Client: The target is a thioesterase from Burkholderiales, possibly one domain of it: MKFETRKQIRFHHCDPAGIVFYPQYFYLLHEAQEDFLAHIGHPEHTLIAAGLGVPIVDLKTEFLGMCRYGDEIDISLNLTRLGNASIGMHYEIHSYPRPTDKGQGLKLRANSVVVCSEIPNGKVLGIPDGLRQALMPYLETKSKEEP

The starting design is a 66-residue minibinder: SFYKEDEIYYEVMAEARRRGITSYRELKRRYVEALRRRPDLSEREKESMIGNAESMFNLLIAEAEN

Here is the predicted structure of the unmutated complex.
Amino acid sequence: MKFETRKQIRFHHCDPAGIVFYPQYFYLLHEAQEDFLAHIGHPEHTLIAAGLGVPIVDLKTEFLGMCRYGDEIDISLNLTRLGNASIGMHYEIHSYPRPTDKGQGLKLRANSVVVCSEIPNGKVLGIPDGLRQALMPYLETKSKEEP
Amino acid sequence: SFYKEDEIYYEVMAEARRRGITSYRELKRRYVEALRRRPDLSEREKESMIGNAESMFNLLIAEAEN
């Protein structure tokens, strides 16, 4: 499955020309992660209160188009990997409504890795079973073959 | 780590505004140089942040010159 969340580009995201300051995209991606975790029943603030952090340890981004003040966007999230402690995430940002010409609405692709860690010491922890089960539906599939 | 990139970007843009710099080519040059000079960034962090900067500024430059 893919999770989607809708955002509006606000004044504070933008430079004086009304174009998004590119580091602001990273805060938008983190908001999408927070929305996703809440959607699956594990809000990030409750994980943190229980001593579990999900810090991003790697992020690779491809900028494909610009967002401007007042734009509406959809941020999609799916998982590319579930390790013992690591979670691979794939993001896309699309304009909303999506244009009739495919590909012209795509603004950004990104892949992140988060590592479950104990707060405050940063010790790596395995993904808790409840959280892992909630994540599984969003893990991408590699094959359609049936037995 | 996003906070460092955002902080550096904001500082460079604030200085550029005080100097009246509006060219995306010059803004890119200044921002990339600021990243390279940071002693608190690893080489991997610099490569990643410079890659992001080049990707985004190249879009801005191409749009401004077309």

Where does it sit?

Consultant: Its first and third helices cover the target's aromatic-rich stretch from F21 to Y27 and a strand running from V57 into the loop at M66. Every structure and effect here comes from computer prediction, not measurement.

Client: Is the candidate with binder mutations Y10K and S48M a weaker or stronger partner?

Consultant: Stronger, the prediction says, so it becomes the incumbent. In helix 1, Y10 has no steady contact, whereas K10 lies against target F21. In helix 3, S48 only grazes target L59, while the longer M48 packs against target D58 and L59. Either mutation could be responsible.

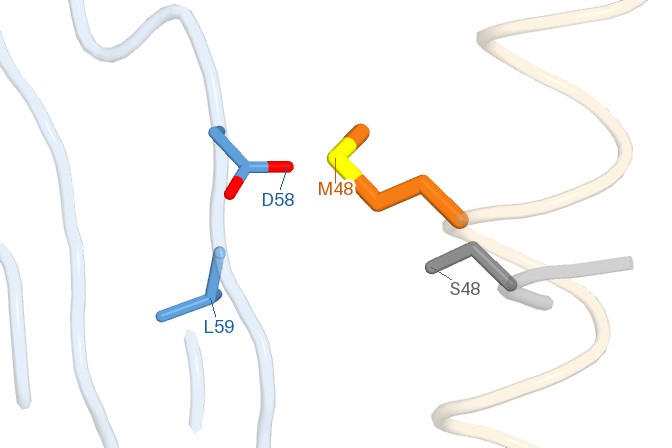
S48M beside target D58 and L59, with the old side chain gray, the new one orange and target residues blue. Each close-up shows one of several predicted models, with close polar atoms joined by dashes; only those that persist from model to model count as bonds in the text.

Client: Would D6N be an affinity-maturing mutation?

Consultant: No, it erodes predicted affinity. This helix 1 residue still rests on target P23 and Y27 and even adds a hydrogen bond to Q24. The contacts don't explain the loss, though the missing negative charge may matter.

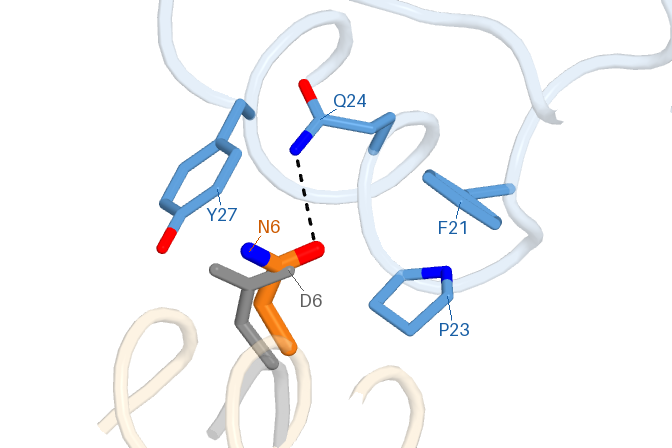
D6N with target F21, P23, Q24 and Y27.

Client: Is binding diminished with N52Y?

Consultant: Yes, greatly, in the prediction. N52, in helix 3, hydrogen-bonds to the backbone of target L59 and T61. Tyrosine loses the T61 bond and adds packing on target Y22, T61 and F63, while helix 1 loses several contacts. The ring is probably too bulky here.

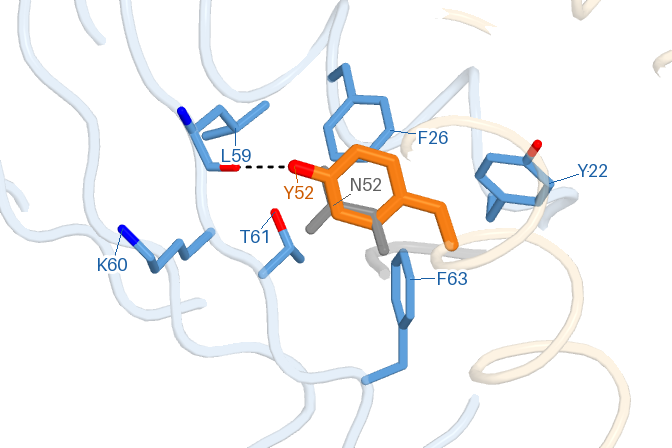
N52Y with target Y22, F26, L59, T61 and F63.

Client: Suppose someone swaps in R44K. Is that an upgrade?

Consultant: More of a wash, computationally, so the incumbent stays. From helix 3, R44 forms a salt bridge with target D58 and a hydrogen bond to the V57 backbone. Lysine merely brushes V57, so those links appear dispensable.

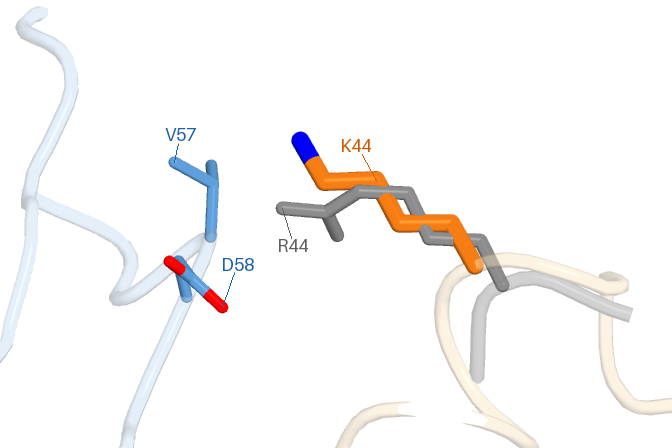
R44K with target V57 and D58.

Client: Is the F2P candidate a poorer binder than the incumbent?

Consultant: Yes, it is predicted to be poorer. F2, in the N-terminal loop, nestles against target F26, Y27, I56 and L59. Proline keeps no steady contact, presumably lacking the reach.

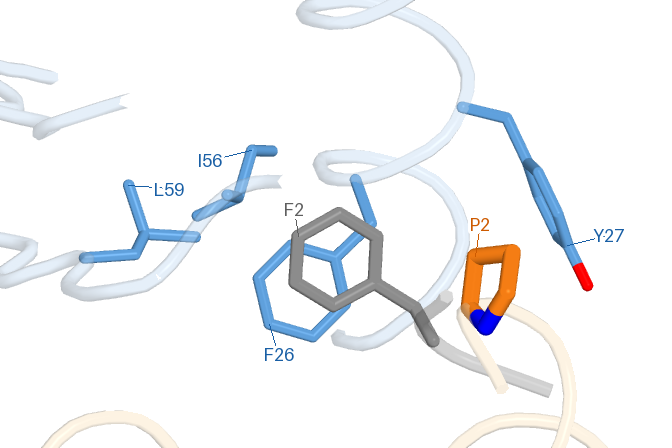
F2P with target F26, Y27, I56 and L59.

Client: Might L59E be expected to bind more poorly?

Consultant: Yes, much poorer binding is expected, with no reliable bound structure. The binder's L59, in helix 3, covers target F63, L64, G65 and M66. A charge is likely costly against that nonpolar patch.

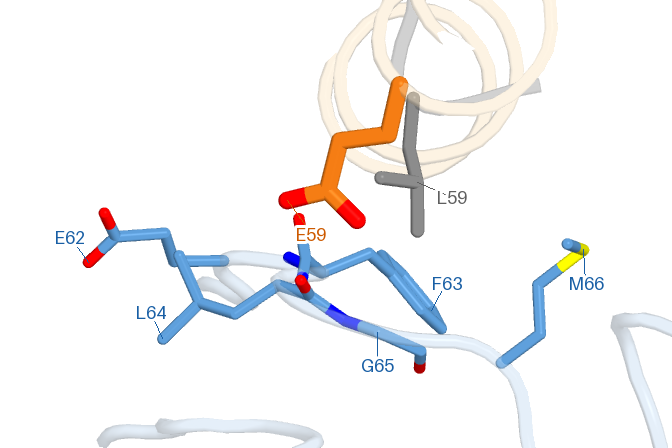
L59E laid onto the earlier design's pose, with target F63, L64, G65 and M66.

Client: Do R44M, L60I and E63G make a weaker or stronger partner?

Consultant: Far weaker, the model suggests, and it cannot place the binder confidently. In the incumbent's helix 3, R44 pairs with target D58, L60 packs against M66, and E63 skims M66 and R68. Isoleucine and glycine both suit helices less well, but blame can't be assigned.

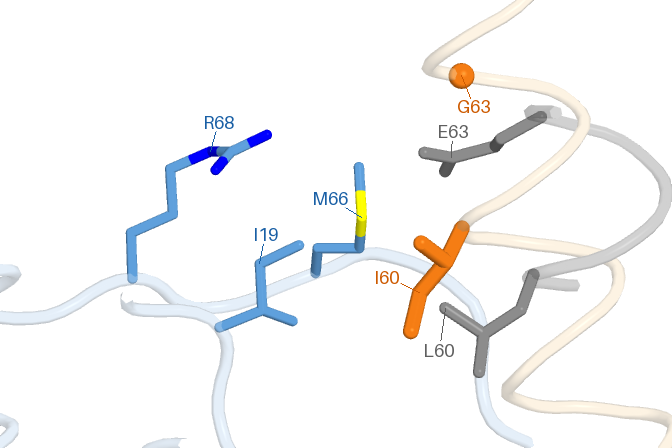
L60I and E63G with target I19, M66 and R68.

Client: Would N52Q with E63W mature affinity?

Consultant: No, predicted affinity drops sharply, although W63 gains packing on target I19 and M66. Q52 hydrogen-bonds to target T61 but loses asparagine's bonds to the strand backbone. Helix 1 sheds the same contacts as with N52Y, which casts suspicion on position 52 without isolating it.

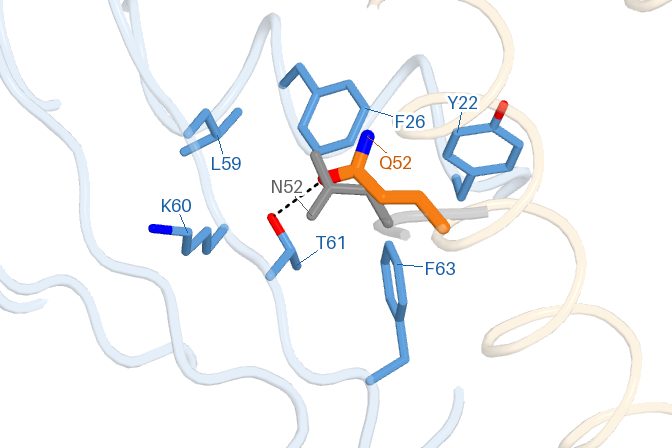
N52Q with target Y22, F26, L59, T61 and F63.

Client: Is binding diminished with A53G?

Consultant: No, modelled binding is enhanced, making this the incumbent. A53, in helix 3, packs against target Y22 and hydrogen-bonds to it through the backbone. Glycine hardly meets that ring, but the binder's E5 now packs on it and bonds to it. Removing the methyl group may let Y22 settle better.

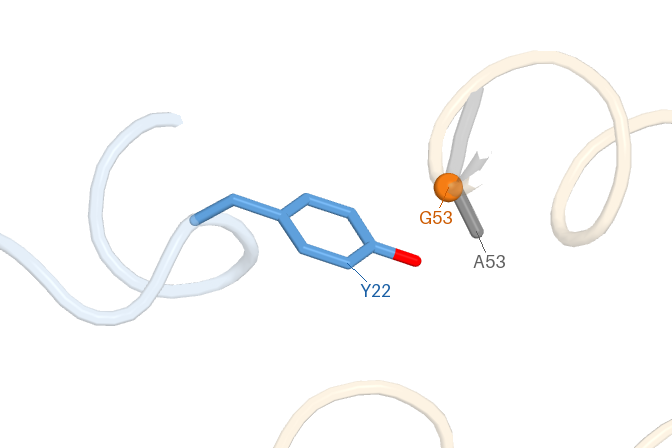
A53G beside target Y22.

Client: Suppose D6L, Y9I and G53L go in together. An upgrade?

Consultant: No, a severe predicted downgrade, with no dependable pose. Leucine cannot make the hydrogen bond D6 now has with target Q24, I9 replaces a helix 1 ring lying across target F21, Y22 and P23, and L53 may crowd Y22. Any of these could contribute.

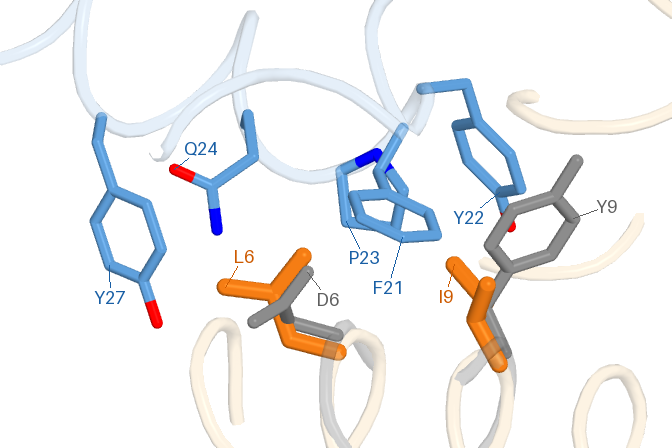
D6L and Y9I laid onto the earlier design's pose, with target F21, Y22, P23, Q24 and Y27.

Client: Is the candidate with F2K, D6E and M56A a poorer binder?

Consultant: No, it is predicted to be better, and takes over as incumbent. K2 gives up most of phenylalanine's packing, keeping target Y27 and adding a hydrogen bond to H30. The longer E6 hydrogen-bonds to target Y27 as well as Q24. In helix 3, A56 still touches target Y22 and F63, and elsewhere the binder's Y3 settles onto target F26. The credit belongs to the set.

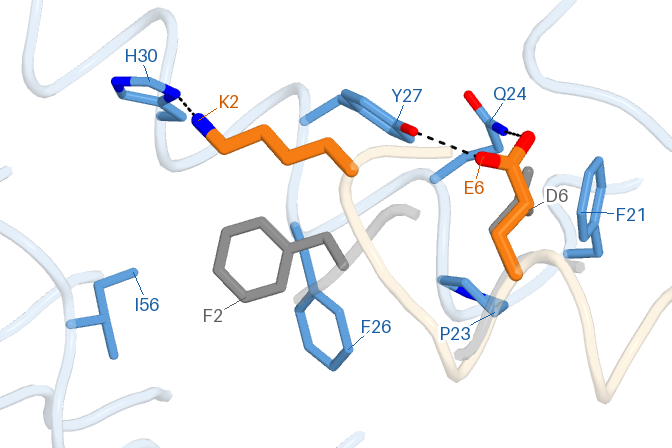
D6E and F2K with target Q24, F26, Y27, H30 and I56.

Client: Might R44Y with L59F bind more poorly?

Consultant: Yes, poorer binding is expected. Y44 hydrogen-bonds to target D58 but loses the salt bridge and the V57 bond, while F59 covers the same patch as leucine. Since R44K loses those links harmlessly, the fit of either new ring may be at fault.

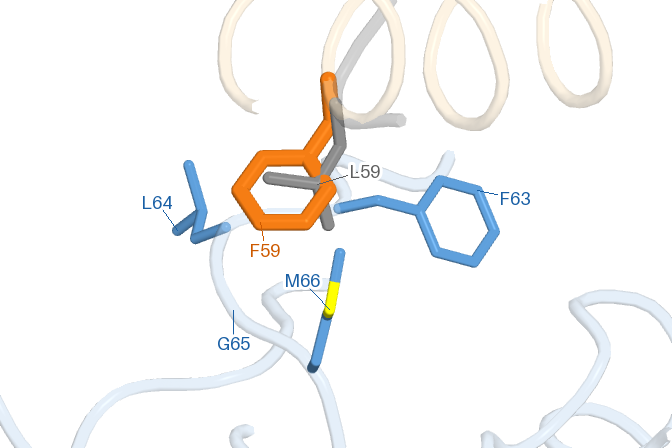
L59F with target F63, L64, G65 and M66.

Client: Do E6Q, M49R and L59R give a weaker or stronger partner?

Consultant: Much weaker by prediction, with no trustworthy pose. Q6 removes the charge beside target Q24 and Y27, and R49 replaces a helix 3 methionine that just grazes target Y22. R59 brings charge to the nonpolar patch, echoing L59E, though it isn't tested alone.

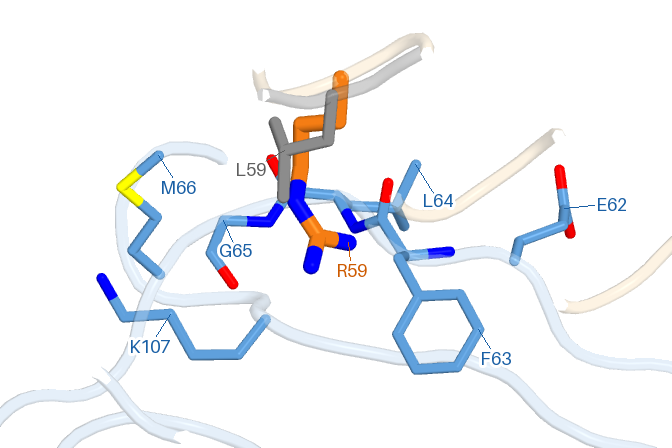
L59R laid onto the earlier design's pose, with target E62 to M66 and K107.

Client: Would Y9D with L60Y mature affinity?

Consultant: No, computed affinity falls steeply and the placement is uncertain. Aspartate is a short, charged substitute for the ring covering target F21, Y22 and P23, and Y60 adds bulk where leucine meets target M66. Either could be the problem.

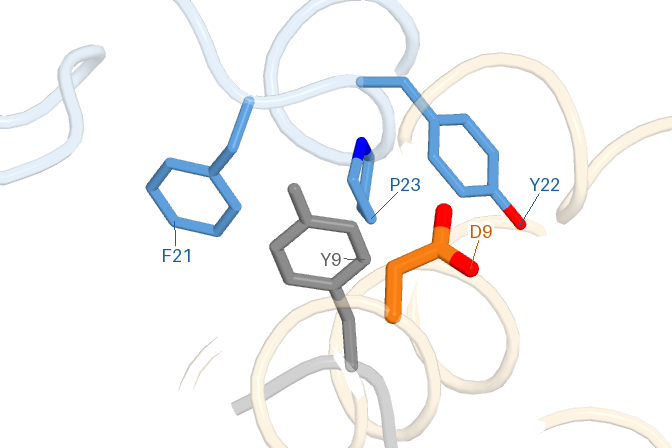
Y9D laid onto the earlier design's pose, with target F21, Y22 and P23.

Client: Is binding diminished with Y9L?

Consultant: No, predicted binding is about the same, and the incumbent stays. Leucine covers the same three target residues, so suitably shaped nonpolar packing seems enough without an aromatic ring.

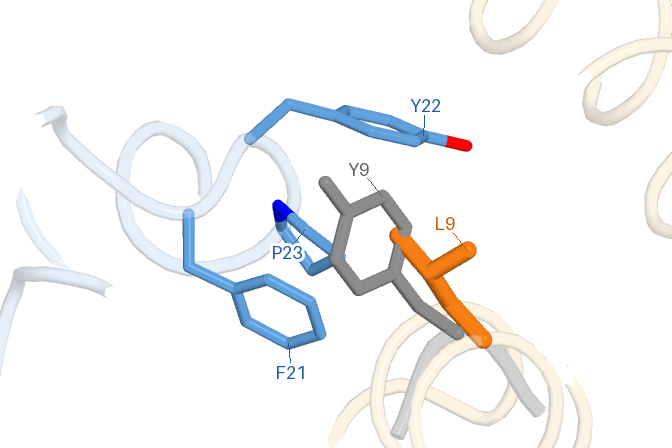
Y9L with target F21, Y22 and P23.

Client: Suppose someone swaps in S1M and N52W. An upgrade?

Consultant: No, a large predicted downgrade, without a credible pose. The terminal S1 scarcely reaches target Y27, whereas N52 bonds to the backbone of target L59 and T61. Given N52Y, tryptophan's bulk is the likelier cause.

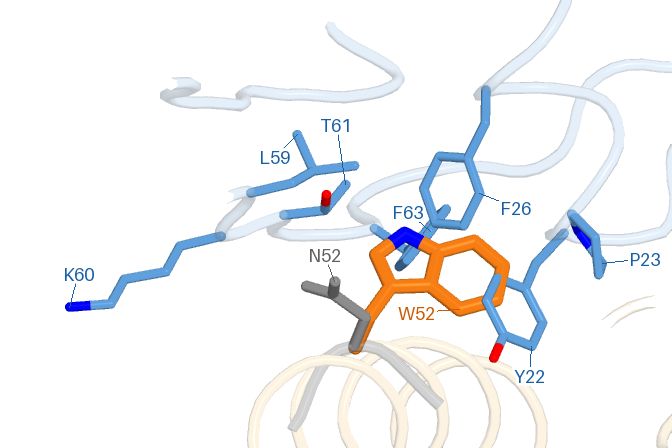
N52W laid onto the earlier design's pose, with target Y22, F26, L59, T61 and F63.

Client: Is the Y3D candidate a poorer binder?

Consultant: Yes, poorer in the model. Y3, in the N-terminal loop, packs against target F26 and Y27 and hydrogen-bonds to the F26 backbone. Aspartate bonds to Y27 instead, which apparently doesn't repay the lost ring packing.

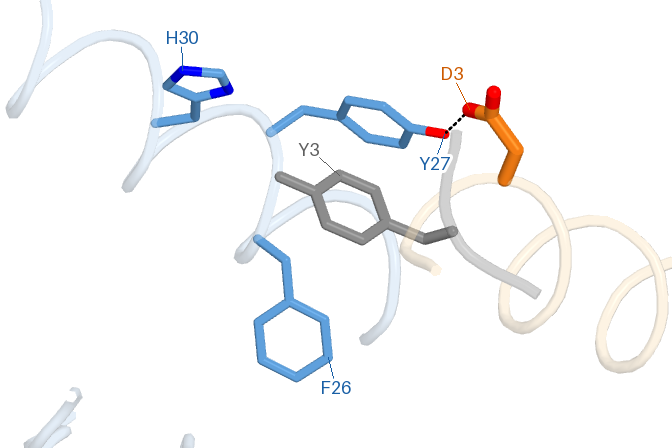
Y3D with target F26, Y27 and H30.

Client: Might K10R bind more poorly?

Consultant: No, similar binding is expected, so K10 stays. Both long, positive side chains lie against target F21.

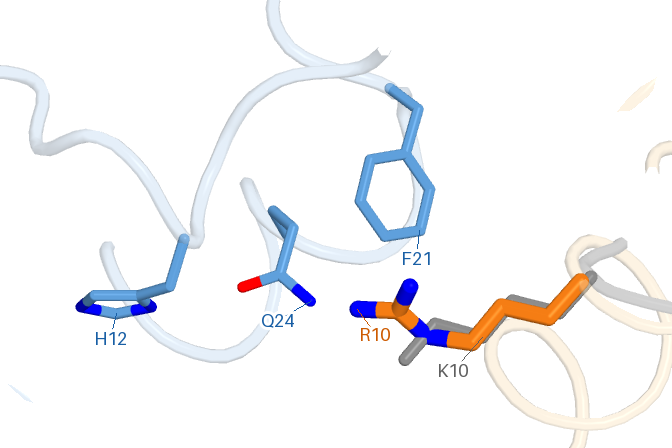
K10R with target H12, F21 and Q24.

Client: Do K2Y, M48Q and A64E make a weaker or stronger partner?

Consultant: Weaker, according to the prediction. Y2 recovers the packing phenylalanine had, but the bond to target H30 goes and the binder's Y3 loses its hold on target F26 and Y27, so the two rings may compete. Q48 trades packing for a hydrogen bond to the target's L59 backbone. Position 64, in helix 3, has no steady contact either way. The effects can't be separated.

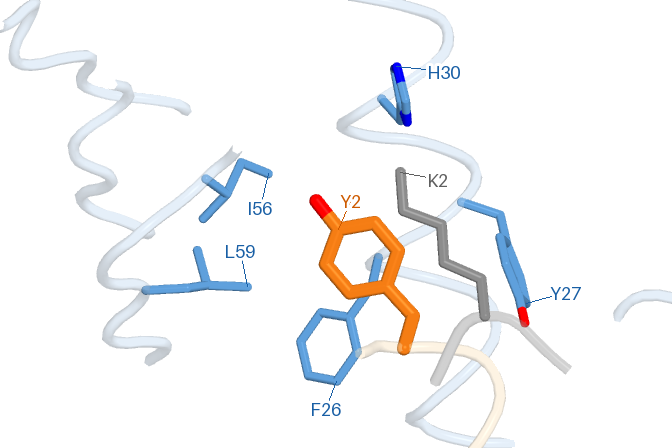
K2Y with target F26, Y27, H30, I56 and L59, the old binder laid onto the new pose.

Client: Which design comes out best?

Consultant: The incumbent carrying F2K, D6E, Y10K, S48M, A53G and M56A. It has a confidently modelled interface and is predicted to bind far better than the start: SKYKEEEIYKEVMAEARRRGITSYRELKRRYVEALRRRPDLSEREKEMMIGNGESAFNLLIAEAEN

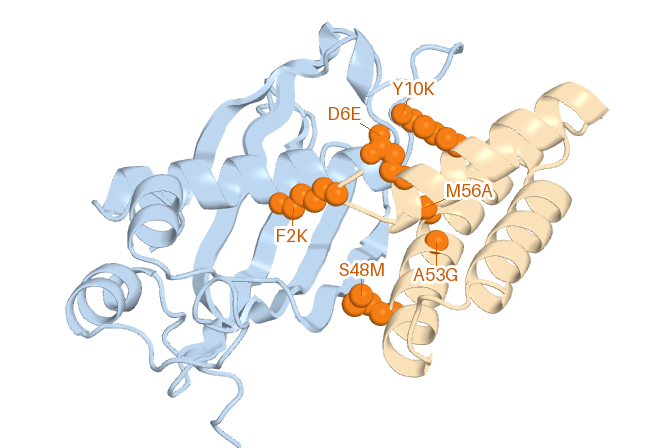
The final complex, target pale blue and binder pale orange, with side chains that differ from the start as orange spheres.

Client: So what does this target want from a binder?

Consultant: Along the target's strand and loop, the predictions favor asparagine at binder position 52 for backbone hydrogen bonds and leucine at 59 for the patch from F63 to M66. The best design also packs M48 on the strand and L60 on target M66, though neither is tested alone.

Around the target's aromatic stretch, they favor tyrosine at binder position 3, an acidic residue at 6, tyrosine or leucine at 9, and glycine at 53, with K2 and A56 supported only as part of a set. Positions 10 and 44 accept lysine or arginine.

The predictions argue against larger residues at 52, charge at 59, proline at 2 and aspartate at 3. Extra contacts alone are no guide, since several candidates gain them and still lose predicted affinity.